# Side-chain replacements in a nanobody against a YdhG-like protein

An aspartate on a target helix lies at the centre of this site, with acidic and basic neighbours on one side and a patch of leucines on the other. The target is a YdhG-like domain-containing protein from Actinomycetota, and the binder is a nanobody (VHH). All complexes described here are modelled, and all binding outcomes are predicted from them rather than measured.

Target sequence: MRMDKQAAALRDVLAKIDEMPDHERAMAERIHVIVTENIPEVVPKLMYGMPAYALNGKVVCFFQAASKFKTRYSTFGFEEQATLDDGAMWPTSFALTEMTAEVADRITSLVRKAVS

Starting nanobody: EVQLVESGGGVVQPGGSLRLSCAASGFTFSDYAMYWYRQAAGIERELIAAITSSGLTVYVDSVKGRFTISRDNSENTMYLQMNSLRAEDTGLYYCARYNRSEDGFGPVTLDNFSWGQGTLVTVSS

Backbone model:
């Protein structure tokens, strides 16, 4: 993706975050900061209208807002390339209802592991 | 009606600085993310910086470390401090606000933004 295409993709992500209700917008913003600060080469983009974060052209993780998808919780999830392997079974998606400091720390640890 | 008015453009030498302002009216400014776009001759407008309603700032790589976006919600004004200007920074600078879709699934296109008139920045020796 050329630099102008990355700028357009970033615009799209920010616009969709801007549309979210206040609580979900705050969570999405915090995730955006965590992911972009911990994966400097990550490219924000939309995946089915959700903020997503791609590395080398493949989505690593995404945020699914509860209000947009009419679910009882939002989701922070990881795609196939995330290196979260731990034995024969490991979690790849997480329900979010509140962005506490503890939740933000857990997401930071997961994001770092996902690209290590 | 949404109105956005940019000011502060001008002619400056490479390495110089300029500060752009965007005065907003017709909406609750503090509730919205605000954006700076740049349009060089012959190309589409491109995002260069954004600031969310909570004050989170986001920049494209080409301006990181040189440009600083800020907002003053009490004055309904957004700013762009531009330092270390280069010839490639020449262009028409627009402030923008995204026009939120009702269901959240609408596409994001340039037509989905409200725009100011632009302020011209020329960087030349």
């Amino acid at each position: 993706m050329r630099m102008d295409k990355q700028a357009a993709a970033l615009r799209d992500v920010l616009a969709k975050i801007d549309e979210m209700p206040d609580h979900e917008r705050a969570m999405a913003e915090r995730i955006h900061v965590i992911v972009t600060e911990n994966i400097p080469e990550v490219v924000p983009k939309l995946m089915y209208g959700m903020p997503a974060y791609a590395l080398n052209g493949k989505v690593v993780c995404f945020f699914q807002a509860a209000s947009k998808f009419k679910t009882r919780y939002s989701t922070f999830g990881f795609e196939e390339q995330a290196t979260l392997d731990d034995g024969a079974m490991w979690p790849t998606s997480f329900a979010l209802t509140e962005m506490t400091a503890e939740v933000a720390d857990r997401i930071t640890s997961l994001v770092r592991k996902a690209v290590s | 009606e949404v109105q956005l008015v940019e000011s502060g453009g001008g002619v400056v030498q490479p390495g110089g600085s300029l500060r752009l302002s965007c005065a907003a009216s017709g909406f609750t400014f503090s509730d919205y993310a605000m954006y700076w776009y740049r349009q060089a001759a012959g190309i589409e407008r491109e995002l260069i910086a954004a600031i969310t309603s909570s004050g989170l700032t986001v920049y494209v790589d080409s301006v990181k470390g040189r440009f600083t976006i800020s907002r003053d919600n009490s004055e309904n004004t957004m700013y762009l401090q531009m330092n270390s200007l280069r010839a490639e920074d020449t262009g028409l600078y627009y402030c923008a606000r995204y026009n939120r879709s009702e269901d959240g699934f609408g596409p994001v296109t340039l037509d989905n933004f409200s725009w100011g008139q632009g302020t011209l920045v020329t960087v030349s020796s």

Residues are numbered sequentially along each chain, without an antibody numbering scheme. In the starting complex, nanobody CDR1 and CDR3 meet at that aspartate, target Asp18. CDR2 reaches target Leu10, Leu14, Glu29 and Val33, while framework and CDR3 residues surround target Arg11. Each mutant is made from the running best and compared with it.

## CDR2 and the flanks of CDR3

The first mutant is V58I+S101P. Binder Val58 in CDR2 rests against target Leu10 and Leu14, and Ser101 in CDR3 hydrogen-bonds to target Glu19 through its backbone and side chain. The pair is expected to enhance affinity and becomes the running best. Ile58 keeps the leucine contacts, whereas Pro101 gives up the hydrogen bonds and only grazes Glu19. Isoleucine may fill the hydrophobic patch more fully, and proline may stiffen the loop, but their contributions are not separated.

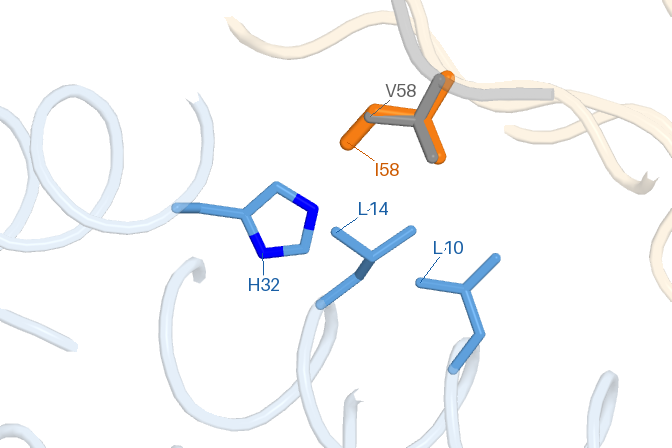
V58I is shown with the old side chain in gray, the new one in orange, and target Leu10, Leu14 and His32 in blue. The close-ups each come from a single predicted structure, whose polar contacts are dashed; a bond that most other predictions lack is treated as absent in the text.

F113Q replaces a CDR3 ring that lies against target Arg11. Predicted binding is weaker. Gln113 hardly reaches the arginine, and binder Phe105 leaves target Lys68 and Phe69, although Pro101 settles against target Glu19. A flat ring probably offers the long arginine side chain a better surface than a flexible amide does.

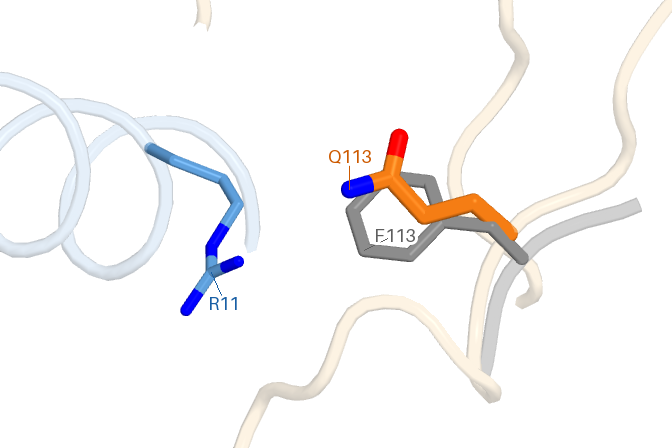
F113Q is shown beside target Arg11.

S53T adds a methyl group to a CDR2 serine that has only marginal contact with target Arg25. This mutant is predicted to bind better, and the replacement is carried forward. Thr53 itself merely brushes target Glu29. Elsewhere, binder Tyr35 gains a hydrogen bond to target Asp18, Tyr98 packs against the same aspartate, and Pro101 meets target Glu19. The hydrogen bonds from binder Ala33 to Asp18 and from Ser54 to Glu29 are lost, as is the Phe105 contact with target Phe69. The benefit seems indirect, perhaps arising from a shift in how the loops sit.

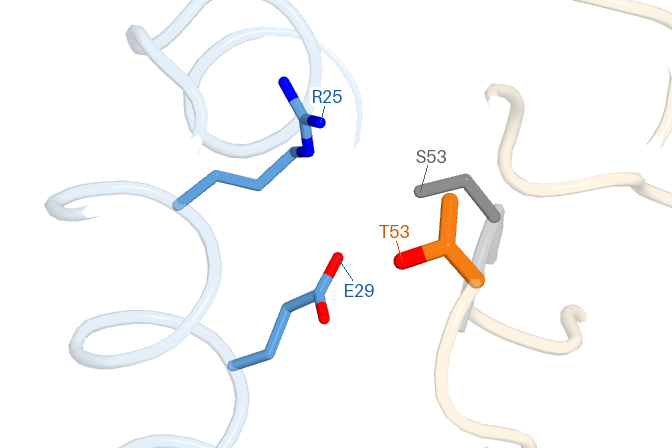
S53T is shown with target Arg25 and Glu29.

## CDR3 at target Asp18 and Glu19

D31E+R100L alters both CDR1 and CDR3. Binder Asp31 is at the edge of contact with target Arg25. Binder Arg100, also near that arginine, packs against target Asp18, forms a salt bridge with it and hydrogen-bonds to its backbone. The combination is expected to reduce affinity. Glu31 has no lasting partner, Leu100 lies against target Glu19, and binder Tyr98 loses its packing on Asp18. Loss of the salt bridge is a plausible cause, although D31E may contribute.

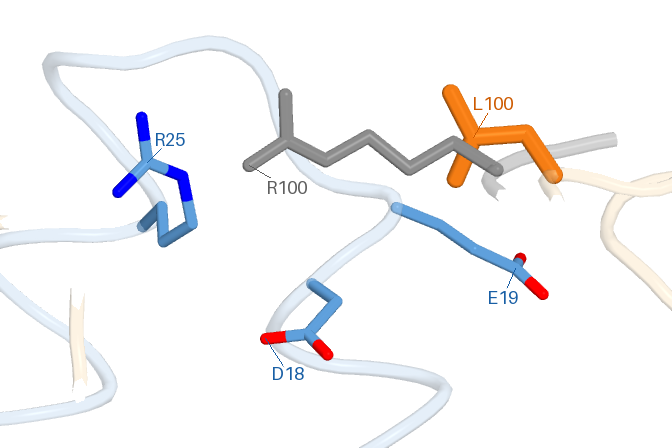
R100L is shown with target Asp18, Glu19 and Arg25.

R100G alone removes the side chain that pairs with target Asp18. The mutant is predicted to bind worse. Gly100 scarcely contacts target Glu19, and the backbone of binder Gly104 loses its hydrogen bond to target Lys16. The arginine's hold on Asp18 appears to outweigh any repulsion from target Arg25, and glycine may also loosen the loop.

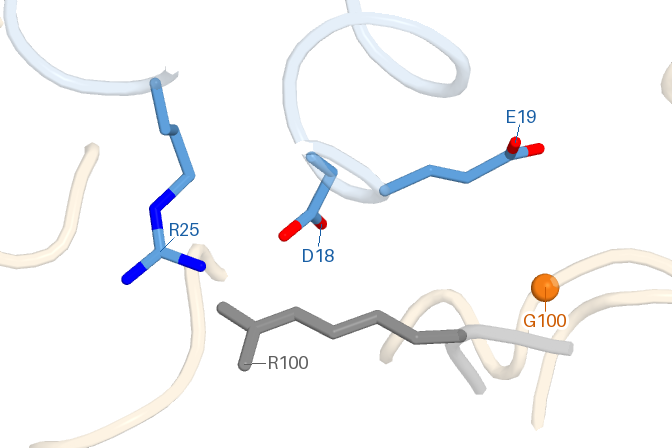
R100G is shown near target Asp18, Glu19 and Arg25.

Y98F takes the hydroxyl from a CDR3 tyrosine that covers target Ala15, Asp18 and Glu19 and hydrogen-bonds to Glu19. Predicted binding is much weaker. Phe98 retains only the Ala15 contact, and the bond between binder Tyr35 and Asp18 disappears. The hydroxyl probably anchors the ring beside the acidic residues, where a wholly nonpolar group fits poorly.

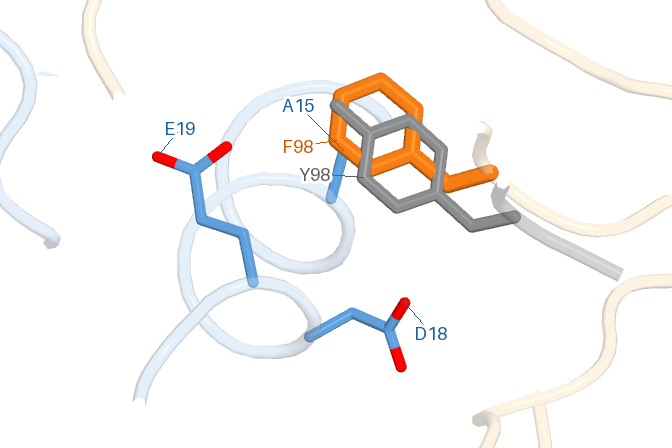
Y98F is shown with target Ala15, Asp18 and Glu19.

## The leucine patch and the surroundings of Asp18

I58L exchanges the binder isoleucine on target Leu10 and Leu14 for its isomer. The replacement is predicted to be severely damaging. Leu58 keeps Leu14 but trades Leu10 for target His32. Binder Tyr35 loses its hydrogen bond to target Asp18, and Arg100 and Pro101 lose packing, although Ser54 and Phe105 regain their earlier contacts. Because the side chains are equal in size, shape is the likely issue: branching next to the backbone, as in valine and isoleucine, seems to maintain contact with Leu10.

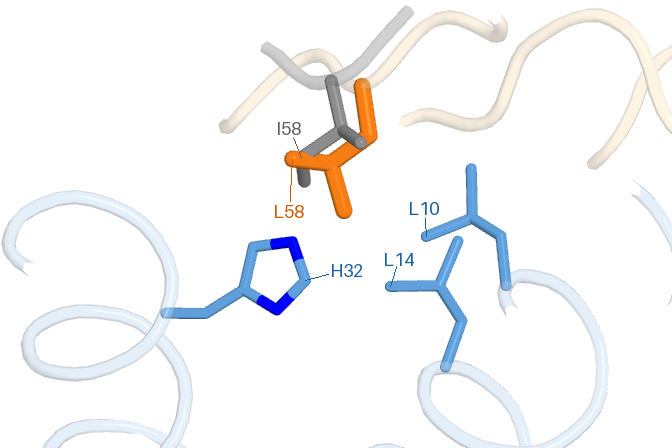
I58L is shown with target Leu10, Leu14 and His32.

A33F puts a large ring in place of a CDR1 alanine that now only skims target Asp18. Predicted binding is stronger, and this mutant becomes the running best. Phe33 spreads across target Ile17, Asp18, Arg25 and Glu29. Binder Thr52 and Ser54 gain hydrogen bonds to Glu29, and Phe105 returns to target Phe69. The ring probably fills space left empty by alanine, covering the isoleucine and the carbon portions of the charged side chains.

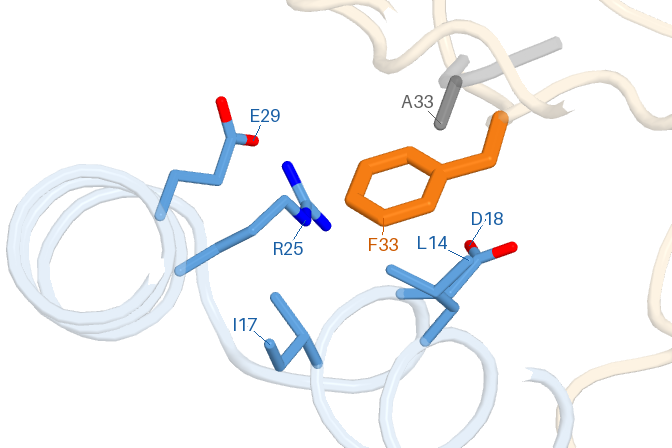
A33F is shown among target Leu14, Ile17, Asp18, Arg25 and Glu29.

R100E reverses the charge of the binder arginine that bridges to target Asp18 and rests on Glu19. It is expected to reduce affinity. Glu100 still touches Glu19, but now brings a like charge close to it and no longer holds Asp18. Together with the leucine and glycine mutants, this suggests that the position needs a long, positive side chain.

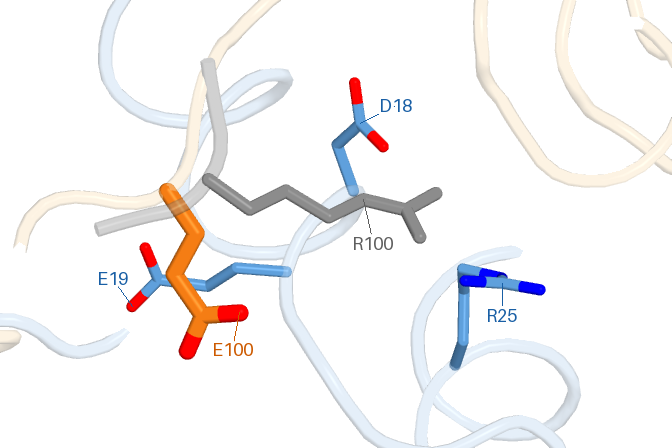
R100E is shown with target Asp18, Glu19 and Arg25.

F33R+G104H replaces the ring that covers target Ile17, Asp18, Arg25 and Glu29, along with a CDR3 glycine whose backbone bonds to target Lys16 and Lys68. The mutant is predicted to bind worse. Arg33 forms salt bridges with Asp18 and Glu29 and bonds to the backbone of target Leu14. His104 keeps the Lys16 bond, loses Lys68 and bonds to target Glu19. Meanwhile, binder Thr52 and Ser54 lose their hydrogen bonds to Glu29. The new charge pairs may fail to repay the lost ring packing and CDR2 bonds, but neither replacement is tested alone.

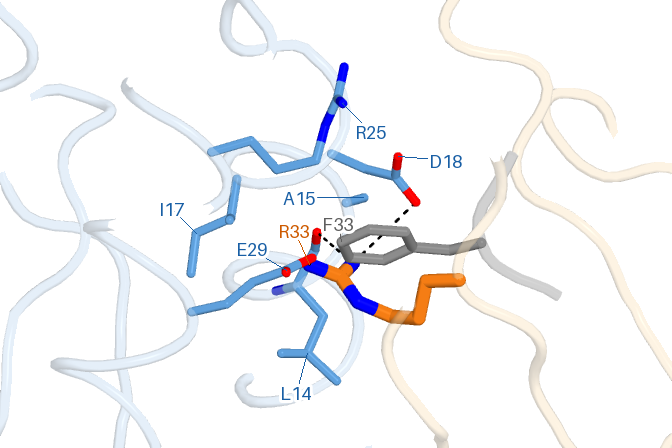
F33R is shown with target Leu14, Ala15, Ile17, Asp18, Arg25 and Glu29.

F33S+R100P changes the same ring together with the binder arginine paired with target Asp18. Predicted binding is far weaker. Ser33 hydrogen-bonds to Asp18 but has none of the ring's broad packing, and Pro100 contacts only target Glu19. The Thr52 bond to target Glu29 is also lost, while the binder framework picks up contacts with target Met1 and Met3. The combined loss of packing and charge pairing around Asp18 is a likely explanation.

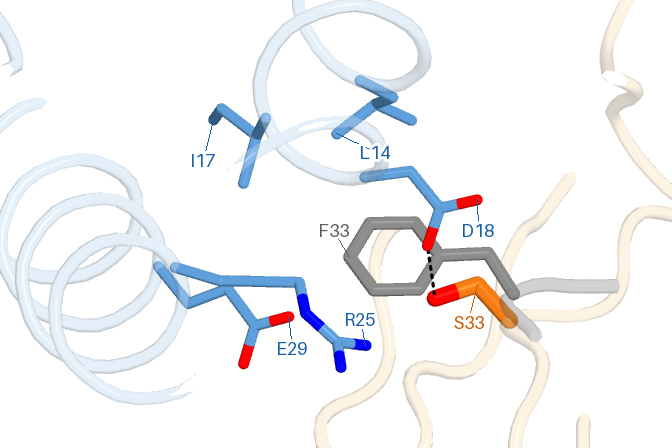
F33S is shown with target Leu14, Ile17, Asp18, Arg25 and Glu29.

## Along the helix from target Arg11 to Glu19

Y98G+G106R replaces the tyrosine over target Ala15, Asp18 and Glu19 and a glycine whose backbone bonds to target Lys16. The pair is expected to reduce affinity sharply. Gly98 makes only faint contact with Asp18, and Arg106 keeps the backbone bond without adding a partner. Binder Val108 and Phe113 come away from target Arg11, with Phe113 moving onto Ala15. Given the result for Y98F, removal of the tyrosine could account for much of the loss, though G106R is not isolated.

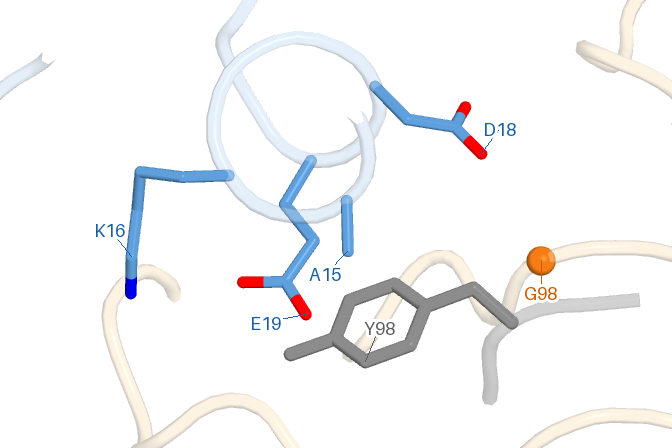
Y98G is shown with target Ala15, Lys16, Asp18 and Glu19.

V108Q introduces a longer, polar side chain where a CDR3 valine sits against target Arg11, Asp12 and Ala15. The replacement is predicted to be damaging. Gln108 keeps Asp12 and Ala15 but loses Arg11. Binder Gly104 also loses its bonds to target Lys16 and Lys68, and Phe105 leaves target Phe69. A compact valine may seat this stretch of CDR3 so that its neighbours can reach their partners.

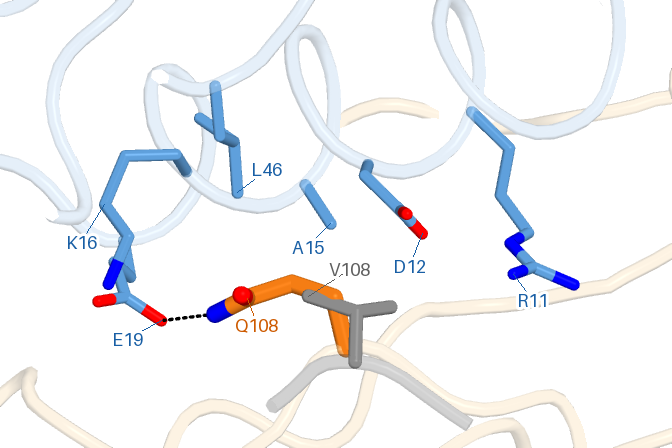
V108Q is shown with target Arg11, Asp12, Ala15, Lys16, Glu19 and Leu46.

Y35V shortens a CDR1 residue that packs against target Leu14 and hydrogen-bonds to Asp18. This mutant is predicted to bind much worse. Val35 makes no stable contact with the target. Binder Phe33 shifts from target Ile17 and Arg25 toward Arg11 and Ala15, and binder Tyr37 exchanges packing on Arg11 for a hydrogen bond. Tyrosine seems suited to spanning the leucine patch and the aspartate, and it may also help position Phe33.

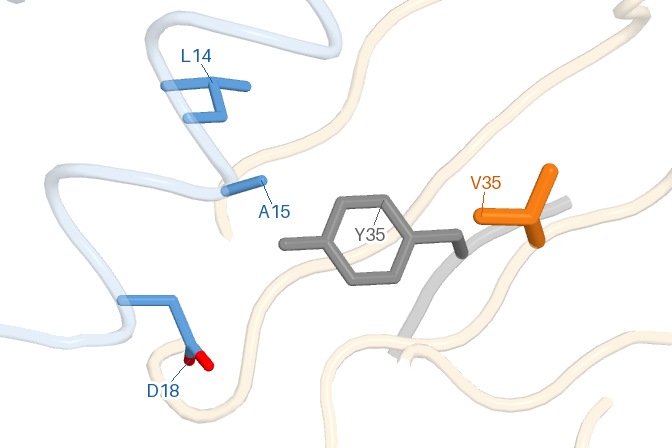
Y35V is shown with target Leu14, Ala15 and Asp18.

L110F enlarges a CDR3 residue on the fringe of target Arg11. It is predicted to be tolerated, with essentially unchanged binding, and the running best keeps leucine. Phe110 is just as peripheral, which probably explains why the ring makes little difference.

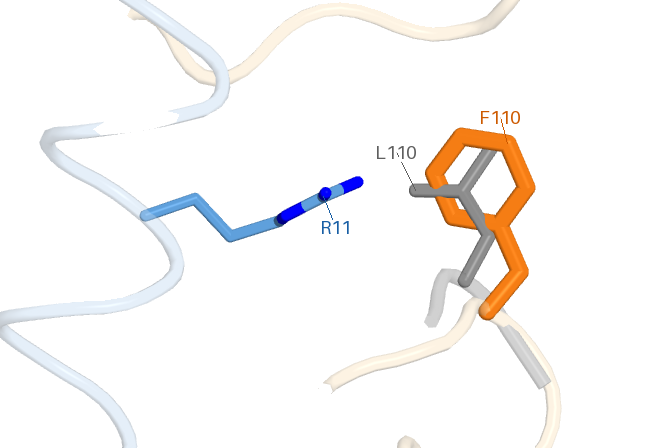
L110F is shown beside target Arg11.

## The CDR1 and CDR2 surface and the base of CDR3

F33A+I58V restores the starting residues in place of the ring on target Ile17, Asp18, Arg25 and Glu29 and the isoleucine on target Leu10 and Leu14. Predicted binding is much weaker. Ala33 hardly reaches Asp18, while Val58 still contacts the leucines. Asp18 also loses its hydrogen bond from binder Tyr35 and its packing with Arg100. The result agrees with the earlier gain from A33F, but the share due to position 58 remains unresolved.

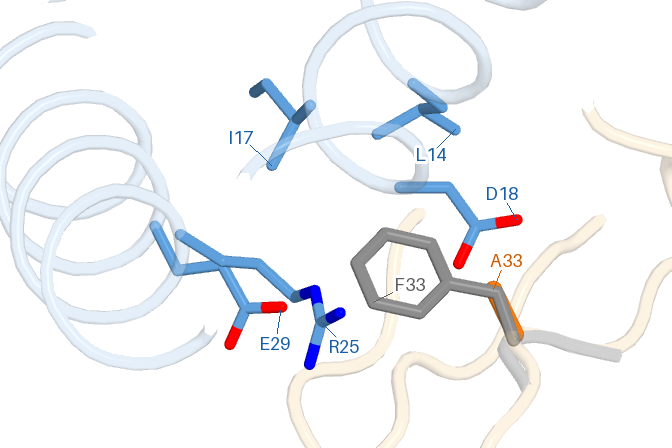
F33A is shown with target Leu14, Ile17, Asp18, Arg25 and Glu29.

F33R+F113Y replaces the CDR1 ring beside target Ile17 and Asp18 and adds a hydroxyl to the CDR3 ring on target Arg11. The combination is expected to reduce affinity. Arg33 again forms salt bridges with target Asp18 and Glu29, and binder Thr52 and Ser54 again lose their bonds to Glu29. Tyr113 only brushes target Arg11 and Ala15. The recurring pattern suggests that Arg33 competes with CDR2 for Glu29, although poorer packing at position 113 may also matter.

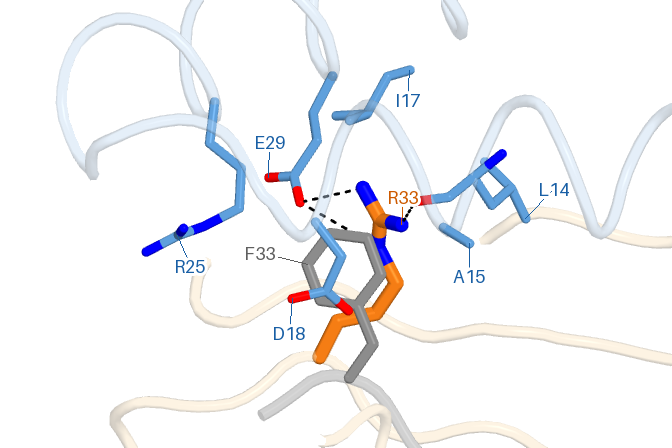
F33R is shown among target Leu14, Ala15, Ile17, Asp18, Arg25 and Glu29.

F113E places a negative charge where the binder phenylalanine lies against target Arg11. The mutant is predicted to bind worse. Glu113 forms no salt bridge and has little contact with the arginine, while binder Gly104 and Phe105 lose target Lys68 and Phe69, respectively. Glutamine, tyrosine and glutamate all lose the packing on Arg11, which suggests that a nonpolar ring fits here better than a side chain with a polar tip.

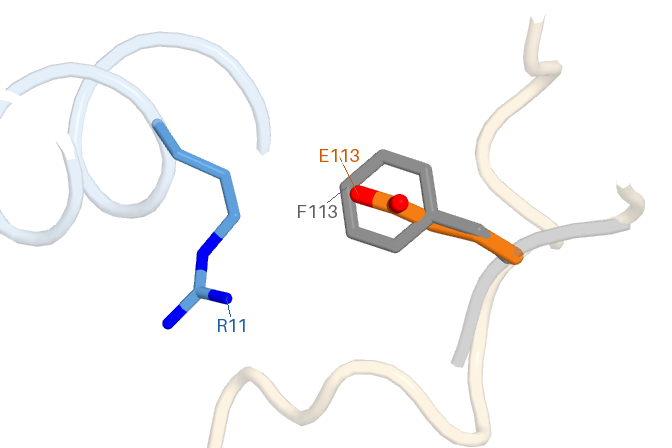
F113E is shown beside target Arg11.

## The complete interface

The best design overall is A33F+S53T+V58I+S101P. It is predicted to bind far better than the starting nanobody, and its interface is modelled with confidence.

Final nanobody: EVQLVESGGGVVQPGGSLRLSCAASGFTFSDYFMYWYRQAAGIERELIAAITTSGLTIYVDSVKGRFTISRDNSENTMYLQMNSLRAEDTGLYYCARYNRPEDGFGPVTLDNFSWGQGTLVTVSS

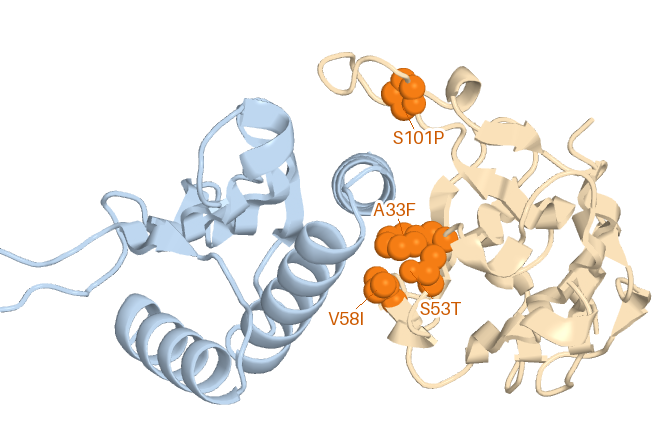
The whole final complex is shown with the target in pale blue, the binder in pale orange, and side chains that differ from the start as orange spheres.

The predictions favor a binder that surrounds target Asp18 and Glu19 with both packing and polar contacts. On the binder, this means phenylalanine at position 33, tyrosines at 35 and 98 to donate hydrogen bonds, and arginine at 100 for the salt bridge. Target Leu10 and Leu14 suit a hydrophobic residue branched near the backbone, as in binder Ile58. Target Arg11 is best met by the nonpolar surfaces of binder Val108 and Phe113, supported by framework Tyr37 and Leu47.

Around this core, binder Thr52 and Ser54 offer hydroxyls to target Glu29, and the CDR3 backbone bonds to target Lys16 and Lys68. Binder Thr53 is predicted to be advantageous despite little direct contact, Pro101 is retained without a separate test, and position 110 accepts either leucine or phenylalanine.

The predictions argue most strongly against shrinking Tyr35, removing the Tyr98 hydroxyl or placing leucine at 58. They also disfavor giving up Arg100 or the ring at 33, and putting polar side chains at 108 or 113. Although the site is rich in charges, none of the mutants that trade a well-packed ring for a complementary charge is predicted to bind better.